Design review of a minibinder against an mRNA interferase

The binder covered a surface of a Terrabacteria mRNA interferase made up of a loop, the short strand following it and one face of a helix near the C-terminus. Hydrophobic side chains lay there among exposed backbone groups and a few charges. All structures and outcomes described here were computed, and none was measured in an assay.

Target sequence: MRRGEIRWADLDPGRGAESNKRRPAVIVSNDGANTTAARLGRGVITVVPVTSNIDRVYPFQVLLPSATTGLAHDSKAQAEQVRSIAGERVGSLIGTVTGVQLAALDEALRLHLAL

Starting binder sequence: DPEEDVRERARALRRLLRIAKGSEELKEYLRFIIRHYKRRAGEDPEFDQQVIRAAEEILREAEQ

Folding the sequences together gives this model.
């Protein structure tokens, strides 16, 4: 599990009755934290959700072509929806963003978070 | 503010140019972005054209 990987993630756990909806998400937490969470089965992974709804793309969102990412459709990463999830909710690998796409996502996070 | 929005996008793309220079990866990504905005049946075509122009300028720089 590494920064820039796109994985299925359970983003919408319900209270009492969990949602089984999985969505693609880009891992954006540092690799030290990712390694610890994966090895120990504890801790959190920080992710940016991905959607195939690309009708509108805001400056804090990053286009992700299907051809280079392994996603089924051209999509976008929504940096404004960055969140922590329990590492156990991070699922199987879909693909990996390219270096340019990861740099674009870094800029989107900086913009949204005012860093 | 639509003008500041376009400037923020252009600034981000120029940072990508600094990082990746004229790499084929960057040029392909810029072409994808341009293609996306050209295909939009958008509510704000003037805004879309400003984004396209900024991305095309940066693509030209990446090709040099």
């Amino acid at each position: 599990m590494r920064r820039g990987e796109i994985r299925w993630a359970d983003l919408d756990p319900g209270r009492g009755a969990e949602s089984n909806k999985r969505r693609p998400a880009v891992i954006v937490s540092n690799d030290g934290a990712n390694t610890t969470a994966a090895r120990l089965g504890r801790g959190v992974i920080t992710v940016v959700p991905v959607t195939s709804n690309i009708d509108r793309v805001y400056p804090f969102q990053v286009l992700l072509p299907s051809a280079t990412t392994g996603l089924a459709h051209d999509s976008k990463a929504q940096a404004e929806q960055v969140r922590s999830i329990a590492g156990e909710r991070v699922g199987s690998l879909i693909g990996t963003v390219t270096g340019v796409q990861l740099a674009a996502l870094d800029e989107a996070l900086r913009l949204h978070l005012a860093l | 503010d639509p003008e500041e929005d376009v400037r923020e996008r252009a600034r981000a793309l120029r940072r990508l140019l600094r990082i990746a220079k004229g790499s084929e990866e960057l040029k392909e990504y810029l072409r994808f972005i341009i293609r996306h905005y050209k295909r939009r049946a958008g509510e704000d075509p003037e805004f879309d054209q400003q984004v396209i122009r900024a991305a095309e300028e940066i693509l030209r720089e990446a090709e040099q």

The 64-residue binder used its first helix to reach the target's Pro59, Ala103 and Glu107, while its second ran from Thr98 and Val100 across Leu63 to Ile54. It served as the initial baseline, the best design so far, against which replacements in the binder were compared.

Glu4→Arg + Asp5→Tyr + His36→Tyr was predicted to be highly damaging. Position 4 stayed clear of the target, and Tyr5 lay against Pro59 as aspartate had, but the binder's Arg9 lost its contact with that proline. Tyr36 kept the histidine's interactions and added the target's Val57. Blame could not be assigned from this design alone.

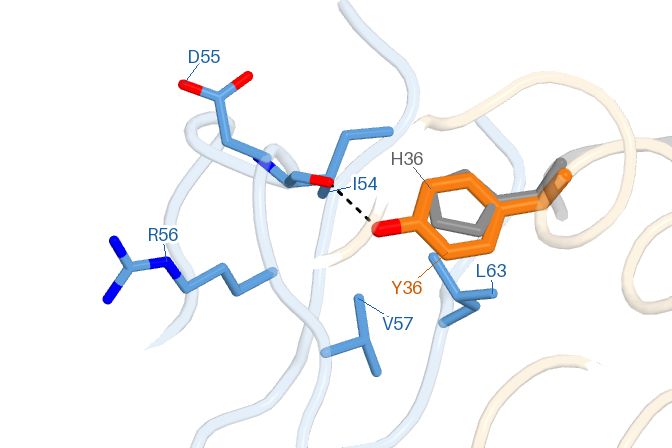
His36→Tyr near target Ile54, Val57 and Leu63, with the old side chain gray, the new one orange and target residues blue. Throughout, dashed lines are the polar contacts of just the one model drawn; only those that persist from model to model count as bonds in the text.

With His36→Tyr alone, predicted affinity increased. The tyrosine preserved the hydrogen bond to the target's Ile54 backbone and the contacts with Ile54 and Leu63, while also reaching Val57. Its larger ring probably covered this hydrophobic patch more fully. This design became the baseline, and the earlier loss now pointed to position 4, position 5 or both.

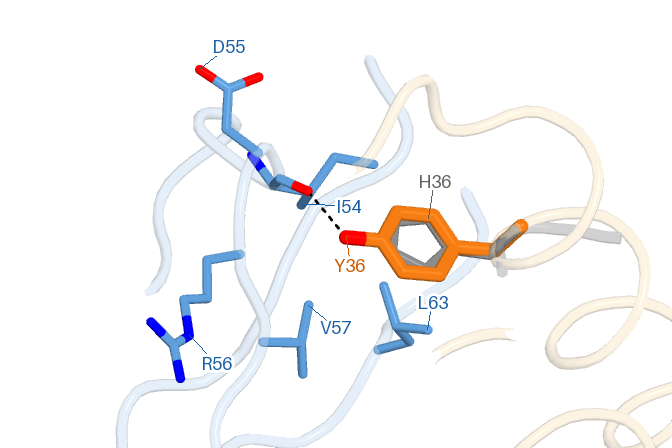
His36→Tyr beside target Ile54, Val57 and Leu63.

Ser23→Phe + Glu25→His + Arg40→Gln greatly underperformed in silico. Phe23 gained contact with the target's Gly99 and Val100, but His25 lost the glutamate's hydrogen bonds to Thr98 and the Gly99 and Val100 backbone. Gln40 also gave up the bond to the Asp55 backbone. A carboxylate suits the exposed amides at the start of a helix, so losing Glu25 plausibly contributed.

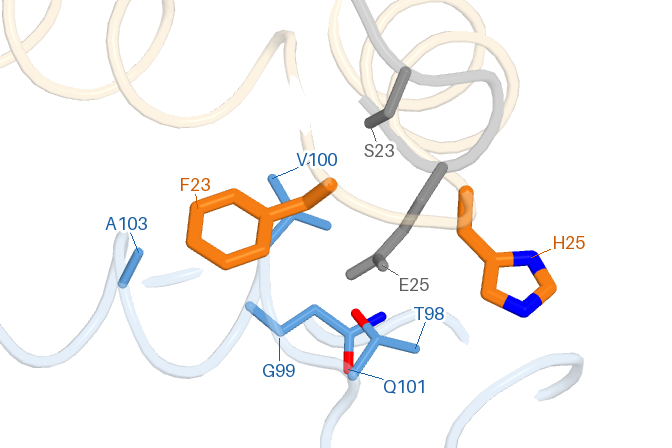
Glu25→His and Ser23→Phe near target Thr98, Gly99 and Val100.

Leu26→Tyr was predicted to be deleterious. Both side chains rested against the target's Val100, so the larger ring found no new partner, and the binder's Asp5 lost touch with Pro59. Leucine may simply have fitted this spot better.

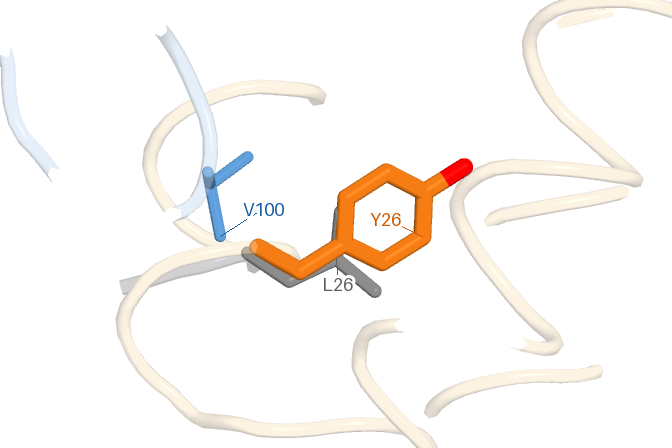
Leu26→Tyr next to target Val100.

Predicted affinity decreased sharply with Val6→Ser + Arg7→Glu + Arg9→Leu. Arg9 had hydrogen-bonded to the target's Val57 backbone and lain along Tyr58 and Pro59, whereas leucine only grazed Pro59. Positions 6 and 7 made no lasting target contact, though their replacements could have affected the binder's own helix.

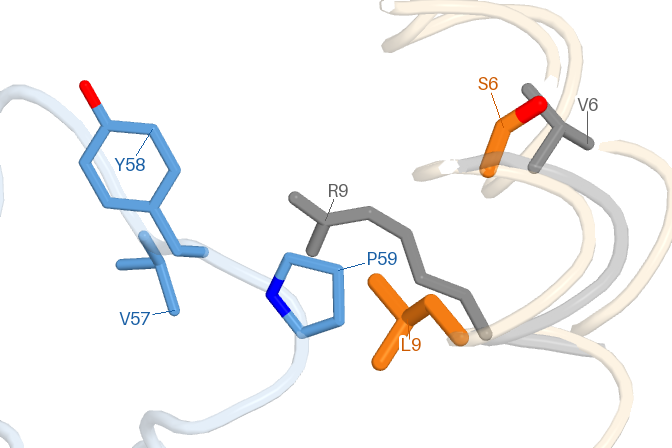
Arg9→Leu and Val6→Ser with target Val57, Tyr58 and Pro59.

Ile19→Ala underperformed in silico. Isoleucine had only brushed the target's Ala103, and alanine fell short of it, while the binder's Glu25 stopped nestling against Gly99. Bulk at this edge may have supported neighbouring residues.

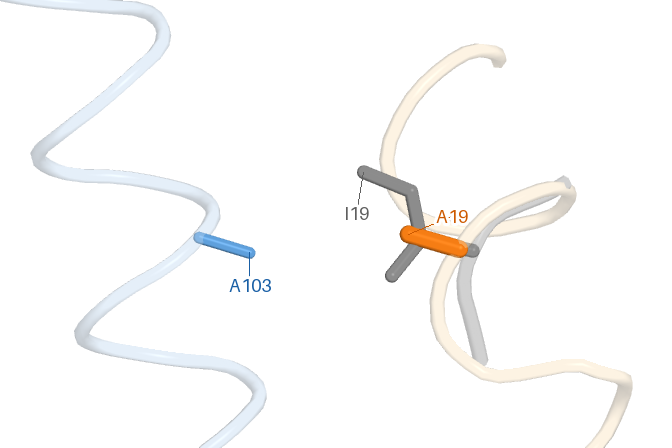
Ile19→Ala opposite target Ala103.

For Tyr29→Met, the predicted effect was severely damaging. Tyrosine had bridged the target's Leu63 and Pro65 to Val100 and Gln101, with a hydrogen bond to the Leu63 backbone. Methionine kept the helix contacts and added Ala104, but lost Leu63 and Pro65. Lacking both ring and hydroxyl, it apparently could not tie the two regions together.

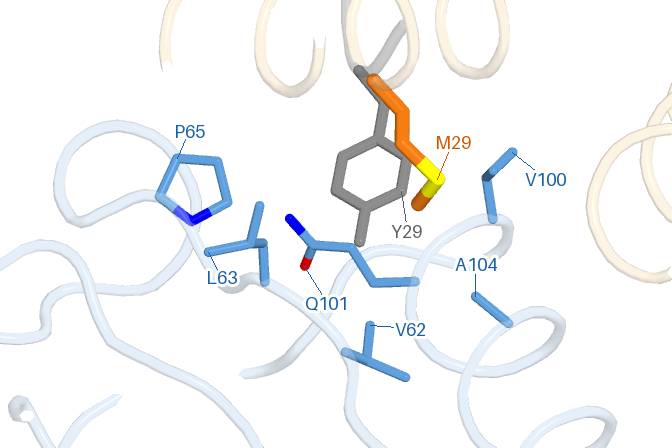
Tyr29→Met among target Leu63, Pro65, Val100, Gln101 and Ala104.

Ala20→Val caused a large decrease in predicted affinity. Valine made fuller contact with the target's Val100 than alanine had, so the contacts did not explain the loss. A branched side chain may have crowded the site or suited the binder's helix poorly.

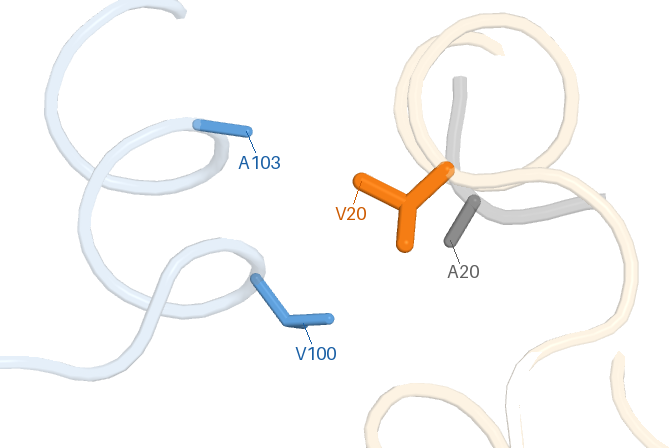
Ala20→Val near target Val100 and Ala103.

Glu25→Gln + Leu26→Lys + Arg40→Glu was predicted to be strongly deleterious. The binder could not be placed reliably, so its new contacts were unknown. The replacements removed the carboxylate near the target's Thr98, put a charge where leucine had met Val100 and reversed the charge near Asp55, any of which could have mattered.

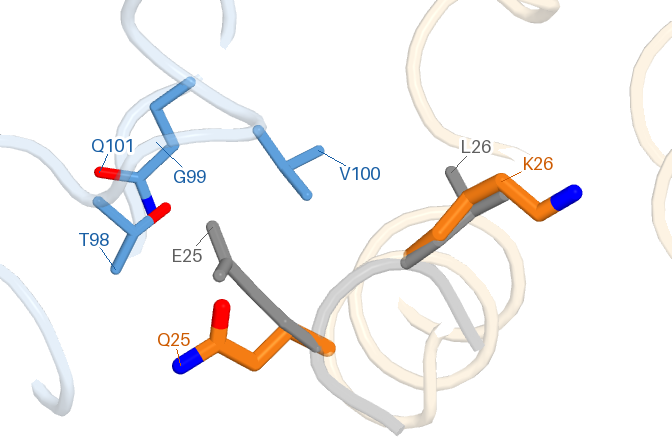
Glu25→Gln and Leu26→Lys with target Thr98, Gly99 and Val100.

The design carrying Phe32→Asp underperformed by a wide margin in silico. Phenylalanine had covered the target's Leu63, Pro65 and Asp74, while aspartate reached only Pro65. The binder's Tyr29 also lost Pro65 and Leu63, including its hydrogen bond. The two rings probably worked together, and a small acid was a poor match for a hydrophobic patch bordered by another acid.

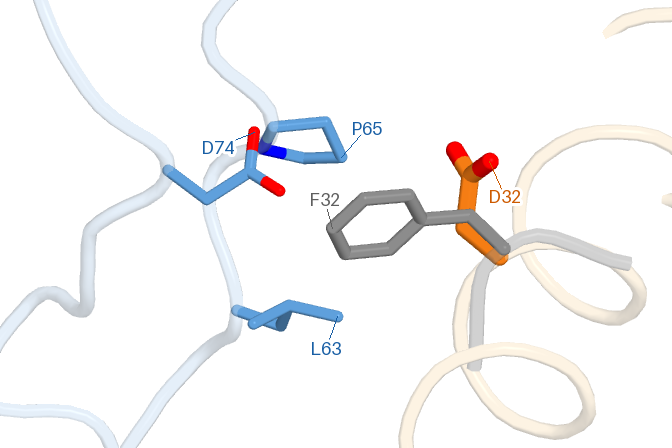
Phe32→Asp by target Leu63, Pro65 and Asp74.

Predicted affinity decreased steeply with Arg9→Tyr + Arg15→Ala + Phe32→Pro. No dependable binding arrangement emerged. Alanine could not form Arg15's salt bridge to the target's Glu107, and proline both removed the Phe32 ring and risked distorting the binder's second helix. Little could be inferred about Tyr9.

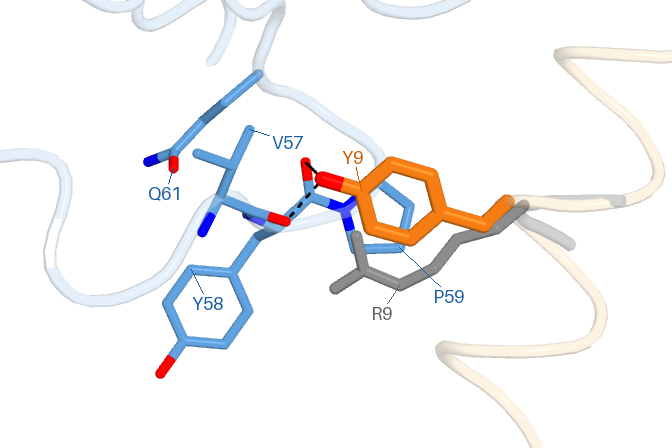
Arg9→Tyr with target Val57, Tyr58 and Pro59.

Pro2→Ser + Glu8→Gln + Arg9→Tyr was predicted to be damaging. Position 2 stayed off the interface, and Gln8 sat closer against the target's Pro59 and Leu111. Tyr9 retained Pro59 but lost Tyr58 and the hydrogen bond to Val57, which may have outweighed that gain.

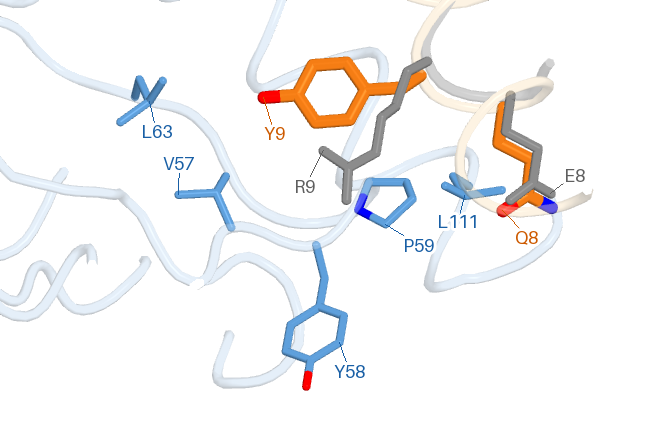
Arg9→Tyr and Glu8→Gln near target Tyr58, Pro59 and Leu111.

Asp5→Glu + Arg9→Phe + Ala12→Ile outperformed the baseline in silico. Glu5 kept the target's Pro59 and added a salt bridge to Arg56. Phe9 gave up the backbone hydrogen bond but lay against Val57, Tyr58 and Pro59, and Ile12 reached Glu107, which alanine had not. Charge pairing and broader hydrophobic cover could both have helped. All three were carried forward.

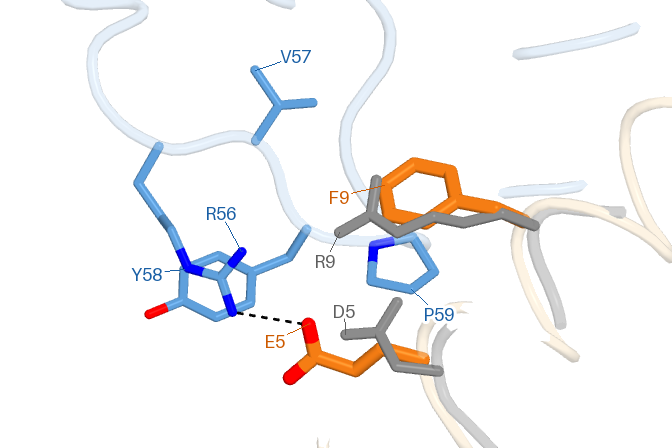
Arg9→Phe and Asp5→Glu along target Arg56, Val57, Tyr58 and Pro59.

With Glu5→Asp + Leu26→Gly + Phe47→Leu, predicted affinity decreased. Asp5 still paired with the target's Arg56, and position 47 remained out of contact. Gly26 scarcely met Val100, although the binder's Leu16 and Ile19 now touched it. Glycine, which has no side chain and favors helices poorly, was the likeliest cause, but was not isolated.

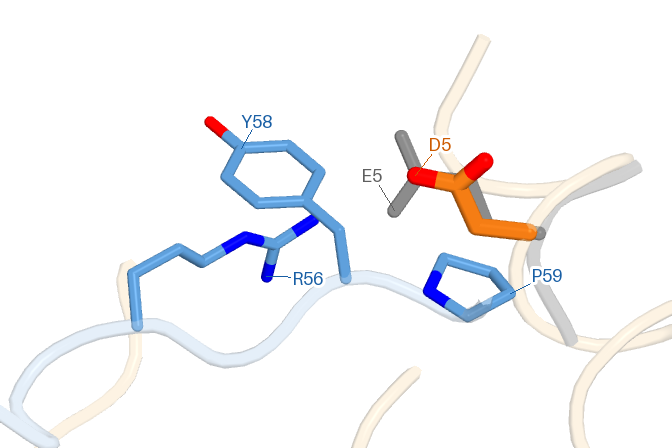
Glu5→Asp beside target Arg56, Tyr58 and Pro59.

Glu4→Arg + Leu13→Phe + Phe47→Tyr was predicted to be beneficial. Only Tyr47 engaged the target directly, its added hydroxyl allowing a hydrogen bond to Arg56. The binder's Arg40 no longer sat near that like charge, Ile12 gained Pro59 and Ile19 settled against Ala103, though Phe9 lost Val57. The credit could not be divided, and all three entered the baseline. Arg4's presence here suggested that Tyr5 had been the problem in the first design.

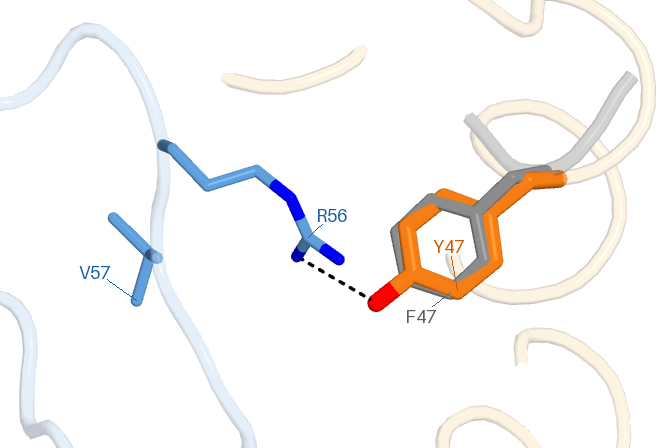
Phe47→Tyr near target Arg56 and Val57.

Ile33→Trp was predicted to be neutral. Where isoleucine had just skimmed the target's Leu63, tryptophan reached Val57, Val62 and Leu63, and the binder's Tyr37 gained a hydrogen bond to the Val57 backbone. These additions brought no clear predicted benefit, for reasons the contacts did not reveal, and the baseline was retained.

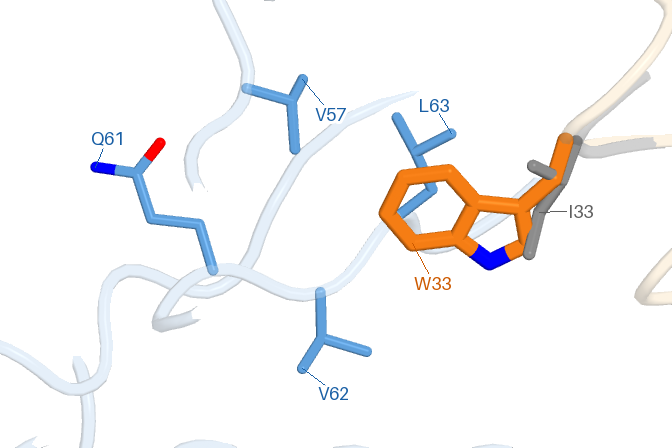
Ile33→Trp among target Val57, Val62 and Leu63.

The best design overall therefore carried Glu4→Arg + Asp5→Glu + Arg9→Phe + Ala12→Ile + Leu13→Phe + His36→Tyr + Phe47→Tyr. It far outperformed the starting binder in silico, and its interface was modelled with confidence.

Final binder sequence: DPEREVREFARIFRRLLRIAKGSEELKEYLRFIIRYYKRRAGEDPEYDQQVIRAAEEILREAEQ

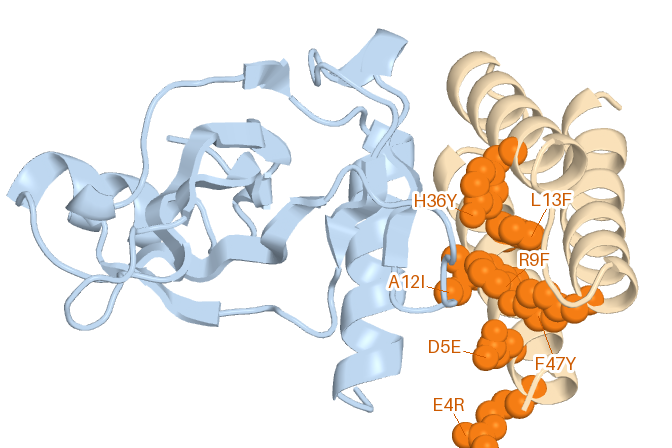
The final complex, with the target pale blue, the binder pale orange and side chains that differ from the start as orange spheres.

The predictions favored a row of aromatic side chains on the binder's second helix around the target's Leu63. Tyr29 and Tyr36 each combined a ring with a hydrogen bond to the target backbone, and Phe32 supplied hydrophobic cover between them. Single replacements supported all three positions. Near the target's Val100 and Ala103, the predictions preferred a small Ala20 and aliphatic Ile19 and Leu26.

Support for the remaining positions came from grouped replacements or modelled contacts. The favored binder had Glu25 at the start of the target's helix, Arg15 opposite Glu107, Arg40 at the Asp55 backbone, Phe9 and Ile12 around Pro59, and an acid at position 5 with Tyr47 to meet Arg56. The predictions argued against removing the rings at 29 or 32, shrinking 19, enlarging 20 or 26, or assuming that more contact would mean a better design.